Student: The target is TusC, a sulfurtransferase complex subunit from Gammaproteobacteria. Its site is a mostly helical surface, met by a 94-residue minibinder.

Target sequence: MKTLTFLARSAPYGSSKAKALLDMVLSAAVFEQKIQYIFLDDGVYQLLAGQDPSSLAAKNVSAALPALELYGVDQVFLDLASLQARGLSTDQLLIPVTTCNAADISKMLAASDMVFSL

Starting binder: SENALTESRSEHVAREAASVLRREAEADPGDEDAEQLREIADQVDAIADQMASSSLSDEQKRKLVLKILKRVAKKVKKEKHRKLIKQFIELVEN

How do they fit together?

Tutor: The binder's second and third helices lie against two stretches of the target, roughly Lys19 to Glu32 and Asn60 to Asp74. Every structure and outcome here comes from a computed prediction, with no experiment behind it. Each mutant is built on, and compared with, the working design, meaning the best so far.

Student: Take I47L/L64F. Binder Ile47, in helix 2, touches target Ala67, Leu70 and Tyr71, while binder Leu64, in helix 3, meets target Leu26 and Tyr71. What happens?

Tutor: The mutant comes out behind in the prediction, and its placement on the target is uncertain. Both side chains remain hydrophobic, so shape may be the problem, but neither substitution can be singled out.

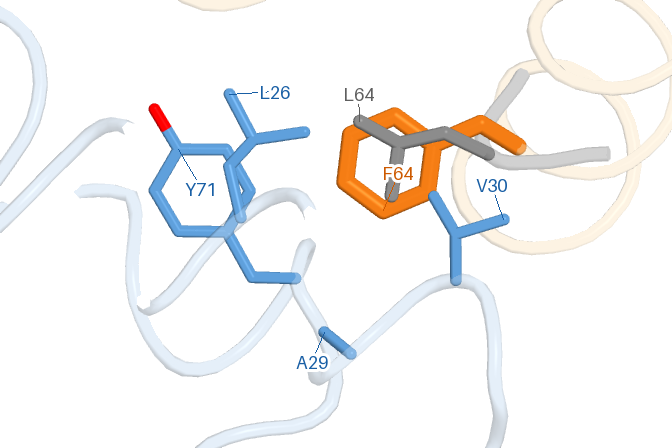
L64F near target Leu26, Ala29, Val30 and Tyr71, with the old side chain gray, the new one orange and target residues blue. Dashes in these pictures mark polar contacts in a single prediction; only those that persist from model to model count as bonds in the text.

Student: What about Q43M/Q50F in helix 2? Binder Gln43 hydrogen-bonds to the target's Pro66 backbone, and binder Gln50 to target Asp23.

Tutor: Predicted binding is about unchanged. Binder Met43 still touches target Ala67 and Leu70, and binder Phe50 spreads over target Lys19, Leu22, Asp23, Leu26 and Ala64. Both hydrogen bonds go, as does one from binder Ser53 to target Lys19, perhaps cancelling the extra packing. The starting design stays.

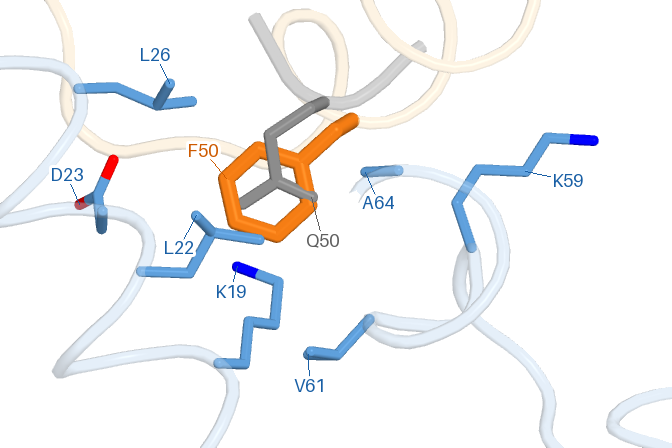
Q50F with target Lys19, Leu22, Asp23, Leu26 and Ala64.

Student: And I47W alone, replacing the isoleucine that rests against target Ala67, Leu70 and Tyr71?

Tutor: It is predicted to diminish binding sharply, and no reliable bound arrangement emerges. Tryptophan's double ring is probably too large for that space.

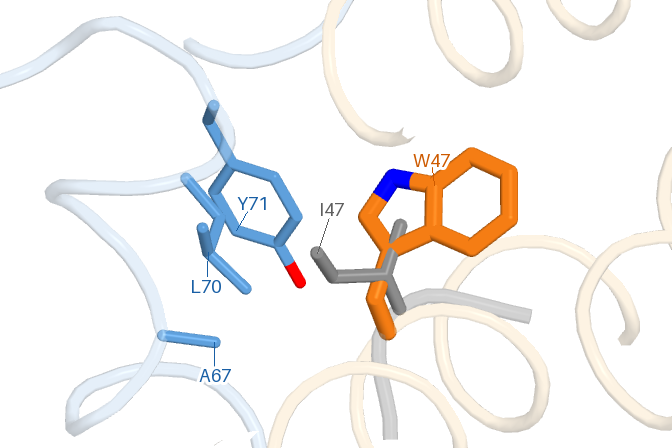
I47W beside target Ala67, Leu70 and Tyr71.

Student: L64V/R71F changes helix 3. Binder Leu64 touches target Leu26 and Tyr71. Binder Arg71 forms a salt bridge with target Asp74 and a hydrogen bond to the target's Glu69 backbone.

Tutor: This pair underperforms in silico and cannot be placed with confidence. Phenylalanine can make neither polar link, and valine has less reach than leucine, so either could contribute.

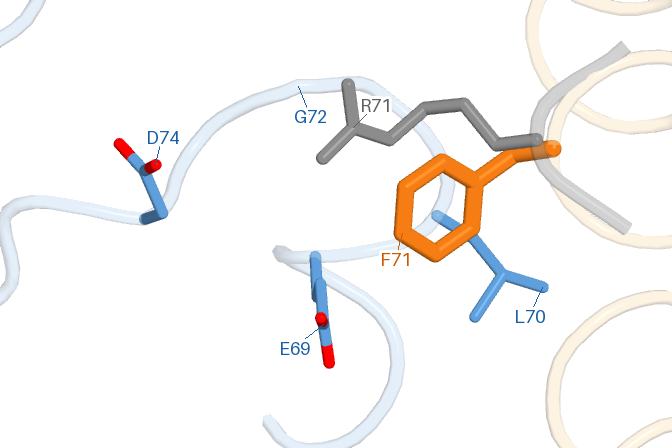
R71F with target Glu69, Leu70, Gly72 and Asp74.

Student: How does S53T/I68A fare? Binder Ser53, in helix 2, hydrogen-bonds to target Lys19 and Asn60, and binder Ile68, in helix 3, touches target Leu70.

Tutor: It comes out ahead in the prediction and becomes the working design. Both new residues keep those contacts, and binder Leu64 now also reaches target Ala29 and Val30. The small alanine may let helix 3 settle closer, though the pair shares the credit.

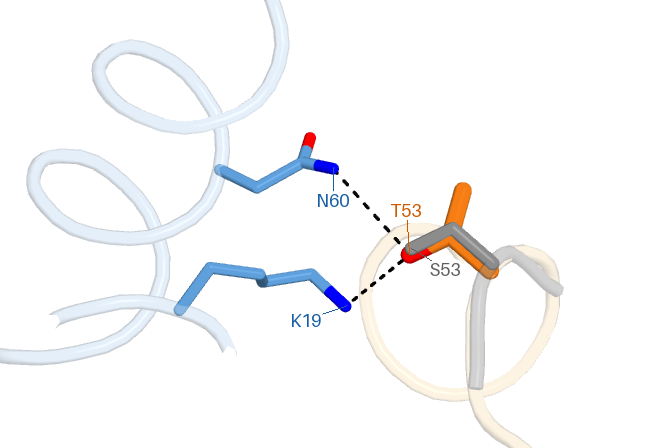
S53T beside target Lys19 and Asn60.

Student: Consider I47L/Q60K/K75M/K78D. Besides Ile47's contacts around target Leu70, this involves binder Gln60, touching target Val30, and binder Lys75, salt-bridged to target Glu69. Binder Lys78, in a loop, has no steady partner.

Tutor: The mutant falls far behind in the prediction, with no dependable placement. Methionine cannot keep the salt bridge, and leucine may fit poorly at binder position 47, but the effects cannot be separated.

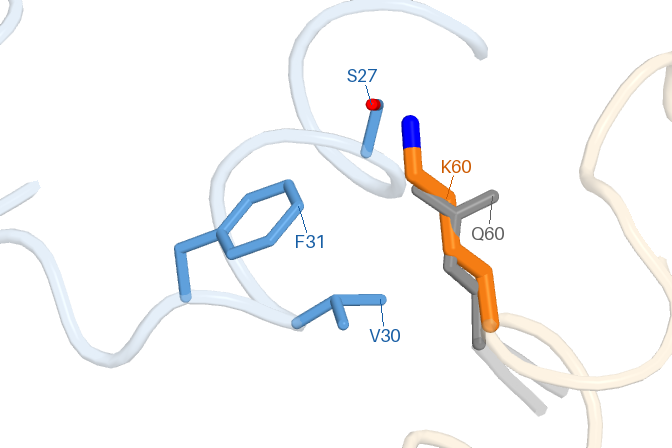
Q60K near target Ser27, Val30 and Phe31.

Student: What of A46D/I47T/K67R/V72E? Binder Ala46 touches target Ala63, binder Ile47 and Val72 meet target Leu70, and binder Lys67 contacts target Tyr71 and the Ala29 backbone.

Tutor: It is predicted to diminish binding greatly, and the complex is too uncertain to read. Three nonpolar contact residues become polar or charged, and burying such groups away from water is probably costly.

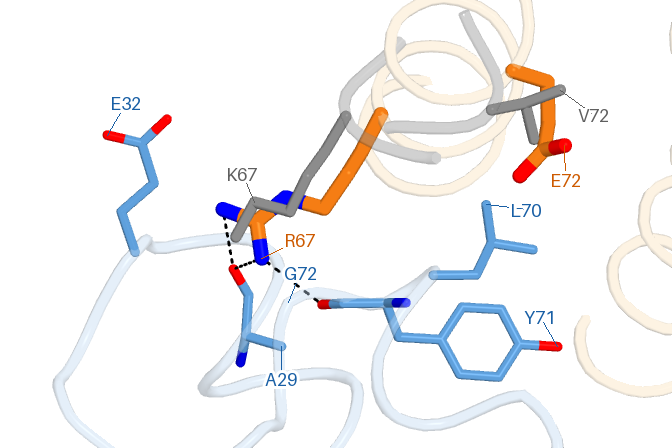
K67R/V72E with target Ala29, Glu32, Leu70 and Tyr71.

Student: A68L alone enlarges the binder alanine facing target Leu70. What follows?

Tutor: The mutant underperforms in silico. The leucine still touches target Leu70, as binder Gln43 now does, but binder Leu64 loses target Ala29. That supports the idea that bulk here holds helix 3 away from the target.

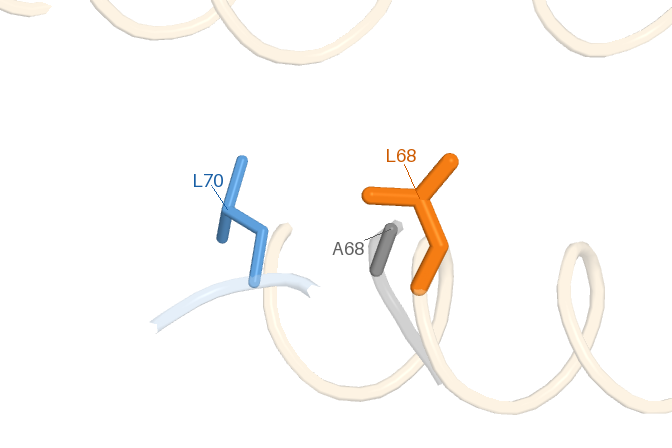
A68L beside target Leu70.

Student: And V44L in helix 2? Binder Val44 only grazes target Leu70.

Tutor: It is predicted to boost binding and joins the working design. The leucine itself has no steady target contact. Binder Gln43 gains target Leu70 and binder Leu64 gains target Tyr71, while binder Ala46 and Gln50 lose some packing. The effect may be an indirect shift of the helices, but the contacts do not clearly explain it.

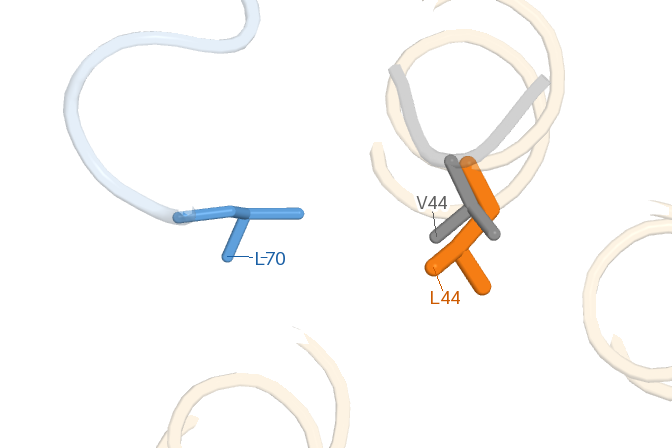
V44L near target Leu70.

Student: L64E/A68L/R71V/V72I lies entirely in helix 3. Binder Leu64 now touches target Leu26, Ala29, Val30 and Tyr71. The other three meet target Leu70, and the arginine also pairs with target Asp74.

Tutor: In silico it underperforms badly, leaving no trustworthy view of the contacts. Plausible causes include a charge in a hydrophobic patch, removal of the salt bridge and renewed bulk at binder position 68.

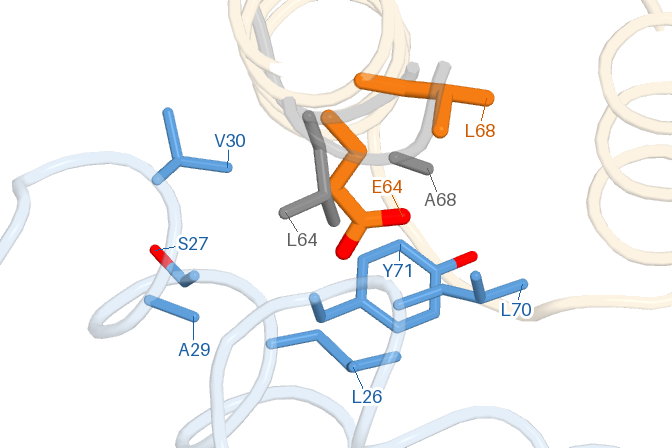
L64E/A68L with target Leu26, Ala29, Val30, Leu70 and Tyr71.

Student: How about D28E/Q50L/L64I/V72A? Binder Asp28 is a loop residue without steady target contact. Binder Gln50 meets target Leu26, Ala64 and the Asn60 backbone, binder Leu64 covers the patch just described, and binder Val72 touches target Leu70.

Tutor: This mutant outperforms the working design in silico and replaces it. Binder Leu50 lies against target Leu22, Ala64 and Tyr71, binder Ile64 and Ala72 keep their predecessors' partners, and binder Glu28 stays uninvolved. Binder Thr53 gains a hydrogen bond to target Lys19, although binder Lys67 loses one to the target's Tyr71 backbone and binder Glu39 nears the like-charged target Glu69. Leucine may suit its nonpolar surroundings better than glutamine, but no substitution is isolated.

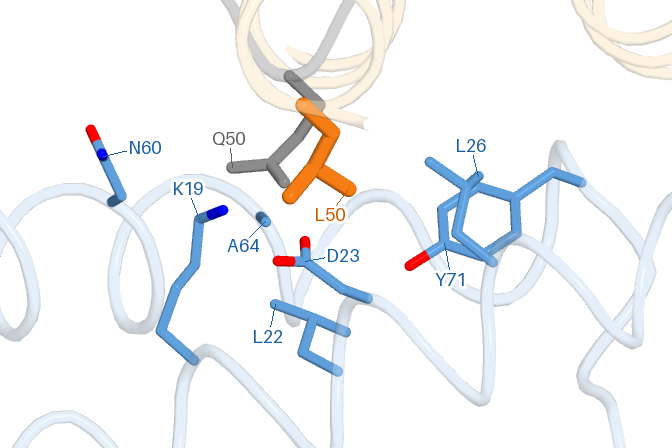
Q50L among target Leu22, Leu26, Asn60, Ala64 and Tyr71.

Student: Then E39F/K67F/A68W/K75L? Binder Glu39 sits near target Glu69, with which binder Lys75 pairs. Binder Lys67 contacts target Ala29 and Tyr71, and binder Ala68 shares a backbone hydrogen bond with target Leu70.

Tutor: It comes out far behind in the prediction, without a credible docked position. Tryptophan probably cannot fit where the backbones approach so closely, and losing both lysines' polar links may add to the cost.

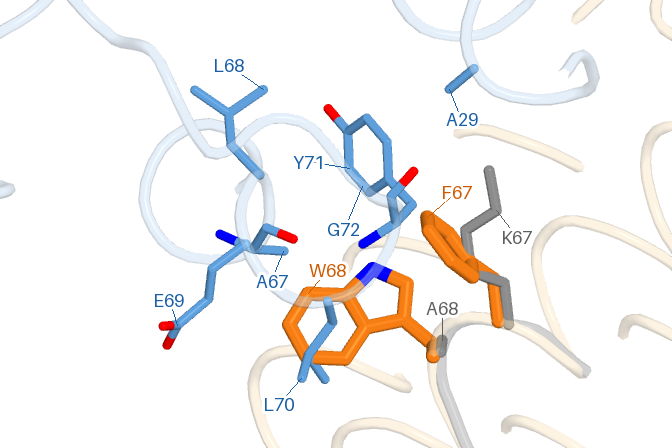
K67F/A68W, laid onto the working design's pose, with target Ala29, Glu69, Leu70 and Tyr71.

Student: What does L56F do? Binder Leu56, in the loop between helices 2 and 3, touches target Leu26, Ser27 and Val30.

Tutor: It is predicted to diminish binding substantially. The ring touches target Asp23, Leu26 and Ser27 but misses Val30. Binder Leu50 loses target Ala64 and Tyr71, and binder Thr53 trades target Lys19 for Asn60. The larger side chain seems to unsettle its neighbors.

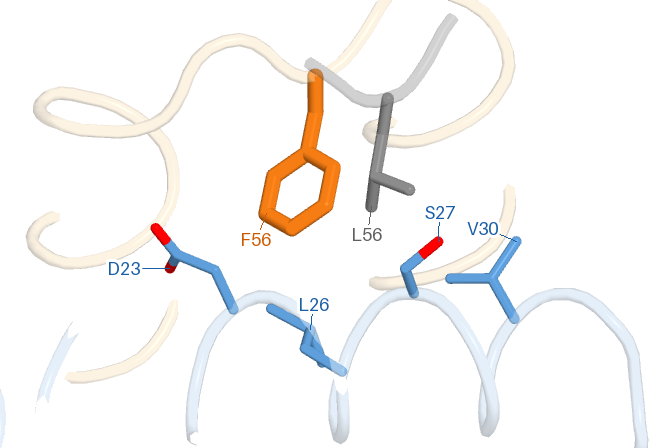
L56F with target Asp23, Leu26, Ser27 and Val30.

Student: And Q43E/I47V? Binder Gln43 hydrogen-bonds to target Glu69 and the Pro66 backbone, and binder Ile47 still meets target Ala67, Leu70 and Tyr71.

Tutor: The pair underperforms by a wide margin in silico. Binder Glu43 keeps its packing but loses both hydrogen bonds, and binder Val47 only brushes target Ala67 and Tyr71. Charged glutamate lacks glutamine's hydrogen-bond donor, and valine is probably too short.

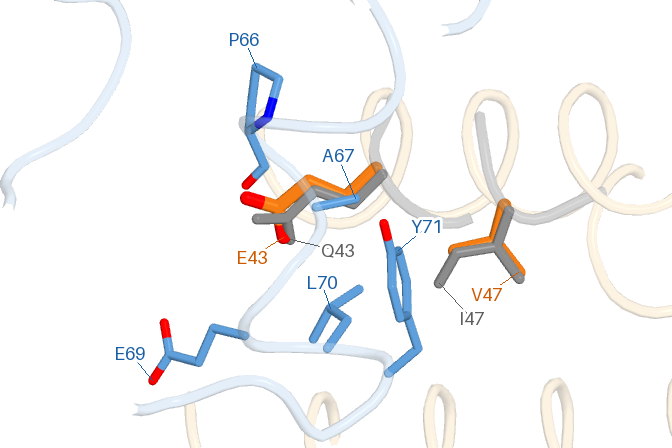
Q43E/I47V near target Pro66, Ala67, Glu69, Leu70 and Tyr71.

Student: What about L44E/M51A/L56F/I64T? Binder Leu44 and Met51, in helix 2, lightly touch target Leu70 and Leu26 respectively. Binder Leu56 and Ile64 both rest on target Leu26 and Val30.

Tutor: The prediction puts it far behind and leaves its placement unresolved. L56F is already costly alone, and stripping hydrophobic bulk from the other positions may weaken both the interface and the binder's own packing.

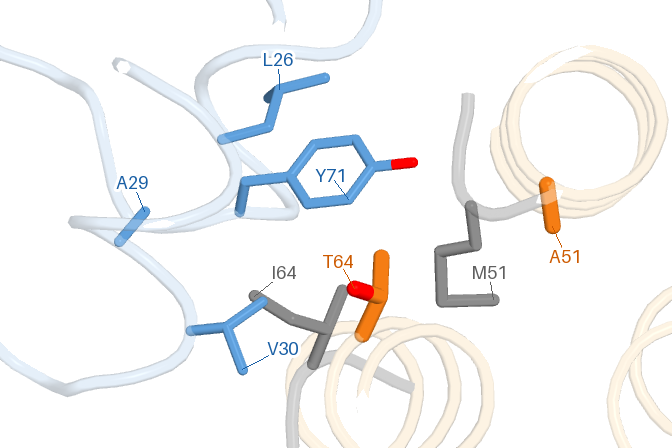
M51A/I64T with target Leu26, Ala29, Val30 and Tyr71.

Student: Q43E/L44V changes the glutamine bonded to target Pro66 and Glu69, along with the leucine skimming target Leu70. How does it compare?

Tutor: It comes out behind in the prediction. Binder Glu43 touches target Pro66, Ala67 and Leu70 without the hydrogen bonds, and binder Val44 remains marginal. Binder Leu50 loses target Tyr71, and binder Ala72 loses target Leu70. The setback is smaller than with Q43E/I47V, suggesting that shortening binder Ile47 costs more than shortening Leu44.

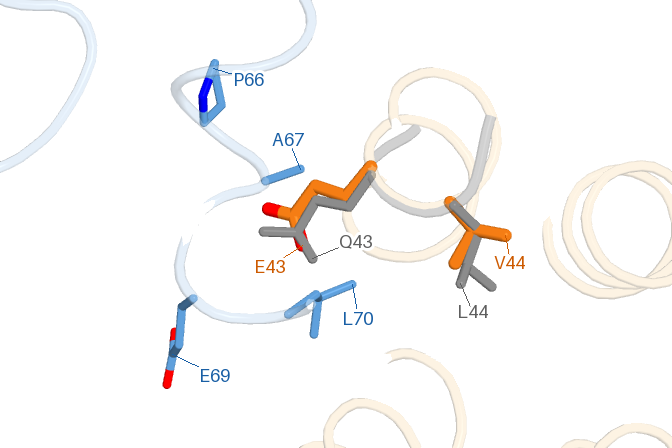
Q43E/L44V beside target Pro66, Ala67, Glu69 and Leu70.

Student: And R71L alone? Binder Arg71 links to target Asp74 and the Glu69 backbone while lying against target Leu70 and Gly72.

Tutor: This substitution is predicted to diminish binding severely. Leucine retains only the contact with target Leu70, and binder Leu50 loses target Tyr71. Arginine's reach and charged tip appear to matter here.

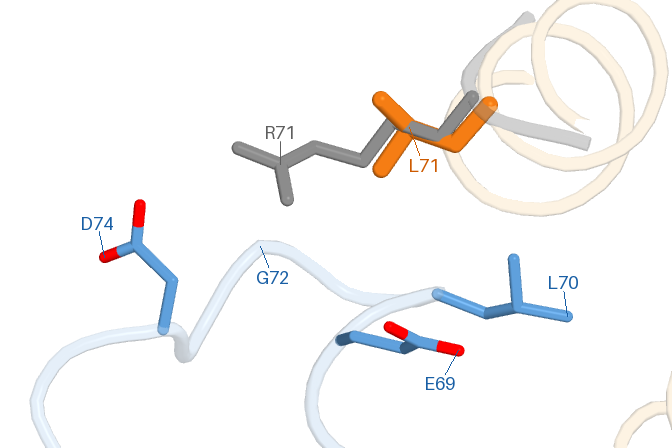
R71L with target Glu69, Leu70, Gly72 and Asp74.

Student: How does E28D/Q60E/I64L/A68I fare? Binder Glu28 has no steady partner, binder Gln60 touches target Val30, binder Ile64 meets target Leu26, Ala29, Val30 and Tyr71, and binder Ala68 sits against target Leu70.

Tutor: It underperforms heavily in silico. Binder Glu60 adds a hydrogen bond to target Ser27 and contact with target Phe31, but binder Leu64 misses target Ala29. Binder Ile68 touches target Leu70 and Tyr71 without the backbone hydrogen bond. This resembles A68L, so bulk at that position is a likely contributor, though unproven here.

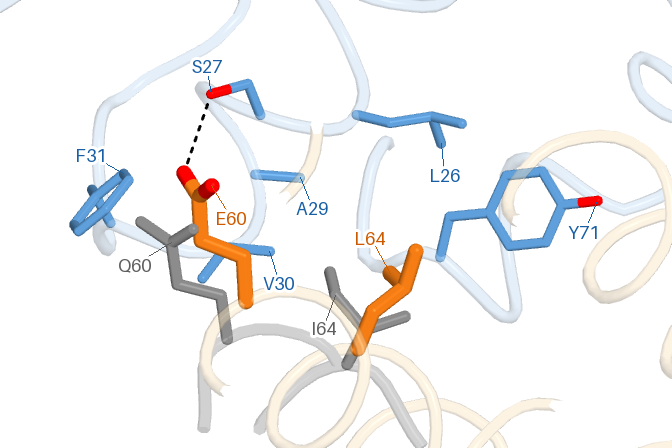
Q60E/I64L among target Leu26, Ser27, Ala29, Val30, Phe31 and Tyr71.

Student: Which design is best overall?

Tutor: The working design carrying D28E/V44L/Q50L/S53T/L64I/I68A/V72A. It comes out far ahead of the start in the prediction, with a confidently modelled interface.

Its sequence: SENALTESRSEHVAREAASVLRREAEAEPGDEDAEQLREIADQLDAIADLMATSSLSDEQKRKIVLKALKRAAKKVKKEKHRKLIKQFIELVEN

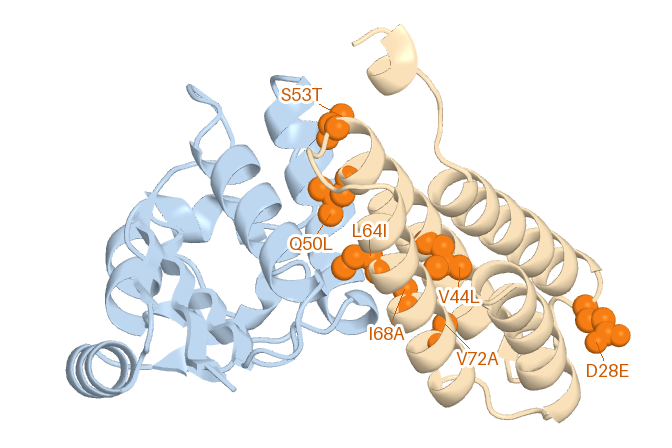
The final complex, with the target pale blue, the binder pale orange and side chains that differ from the start as orange spheres.

Student: So what does this target want from a binder?

Tutor: The predictions favor a hydrophobic center of medium-sized aliphatic side chains. Binder Ile47 covers target Ala67, Leu70 and Tyr71, while binder Leu50, Leu56 and Ile64 together cover target Leu22, Leu26 and Val30. They also favor a small alanine at binder position 68, against target Leu70, and leucine at binder position 44, just off the interface.

Around that center they favor polar links, most clearly binder Arg71 with target Asp74. Binder Gln43, Thr53, Lys67 and Lys75 supply others, although none is tested alone.

The predictions argue against aromatic rings at binder positions 47 and 56, bulk at 68 and a nonpolar replacement for the arginine at 71. On the weaker evidence of combined substitutions, they also disfavor glutamate at binder position 43, and shortened, polar or charged side chains at 47 and 64.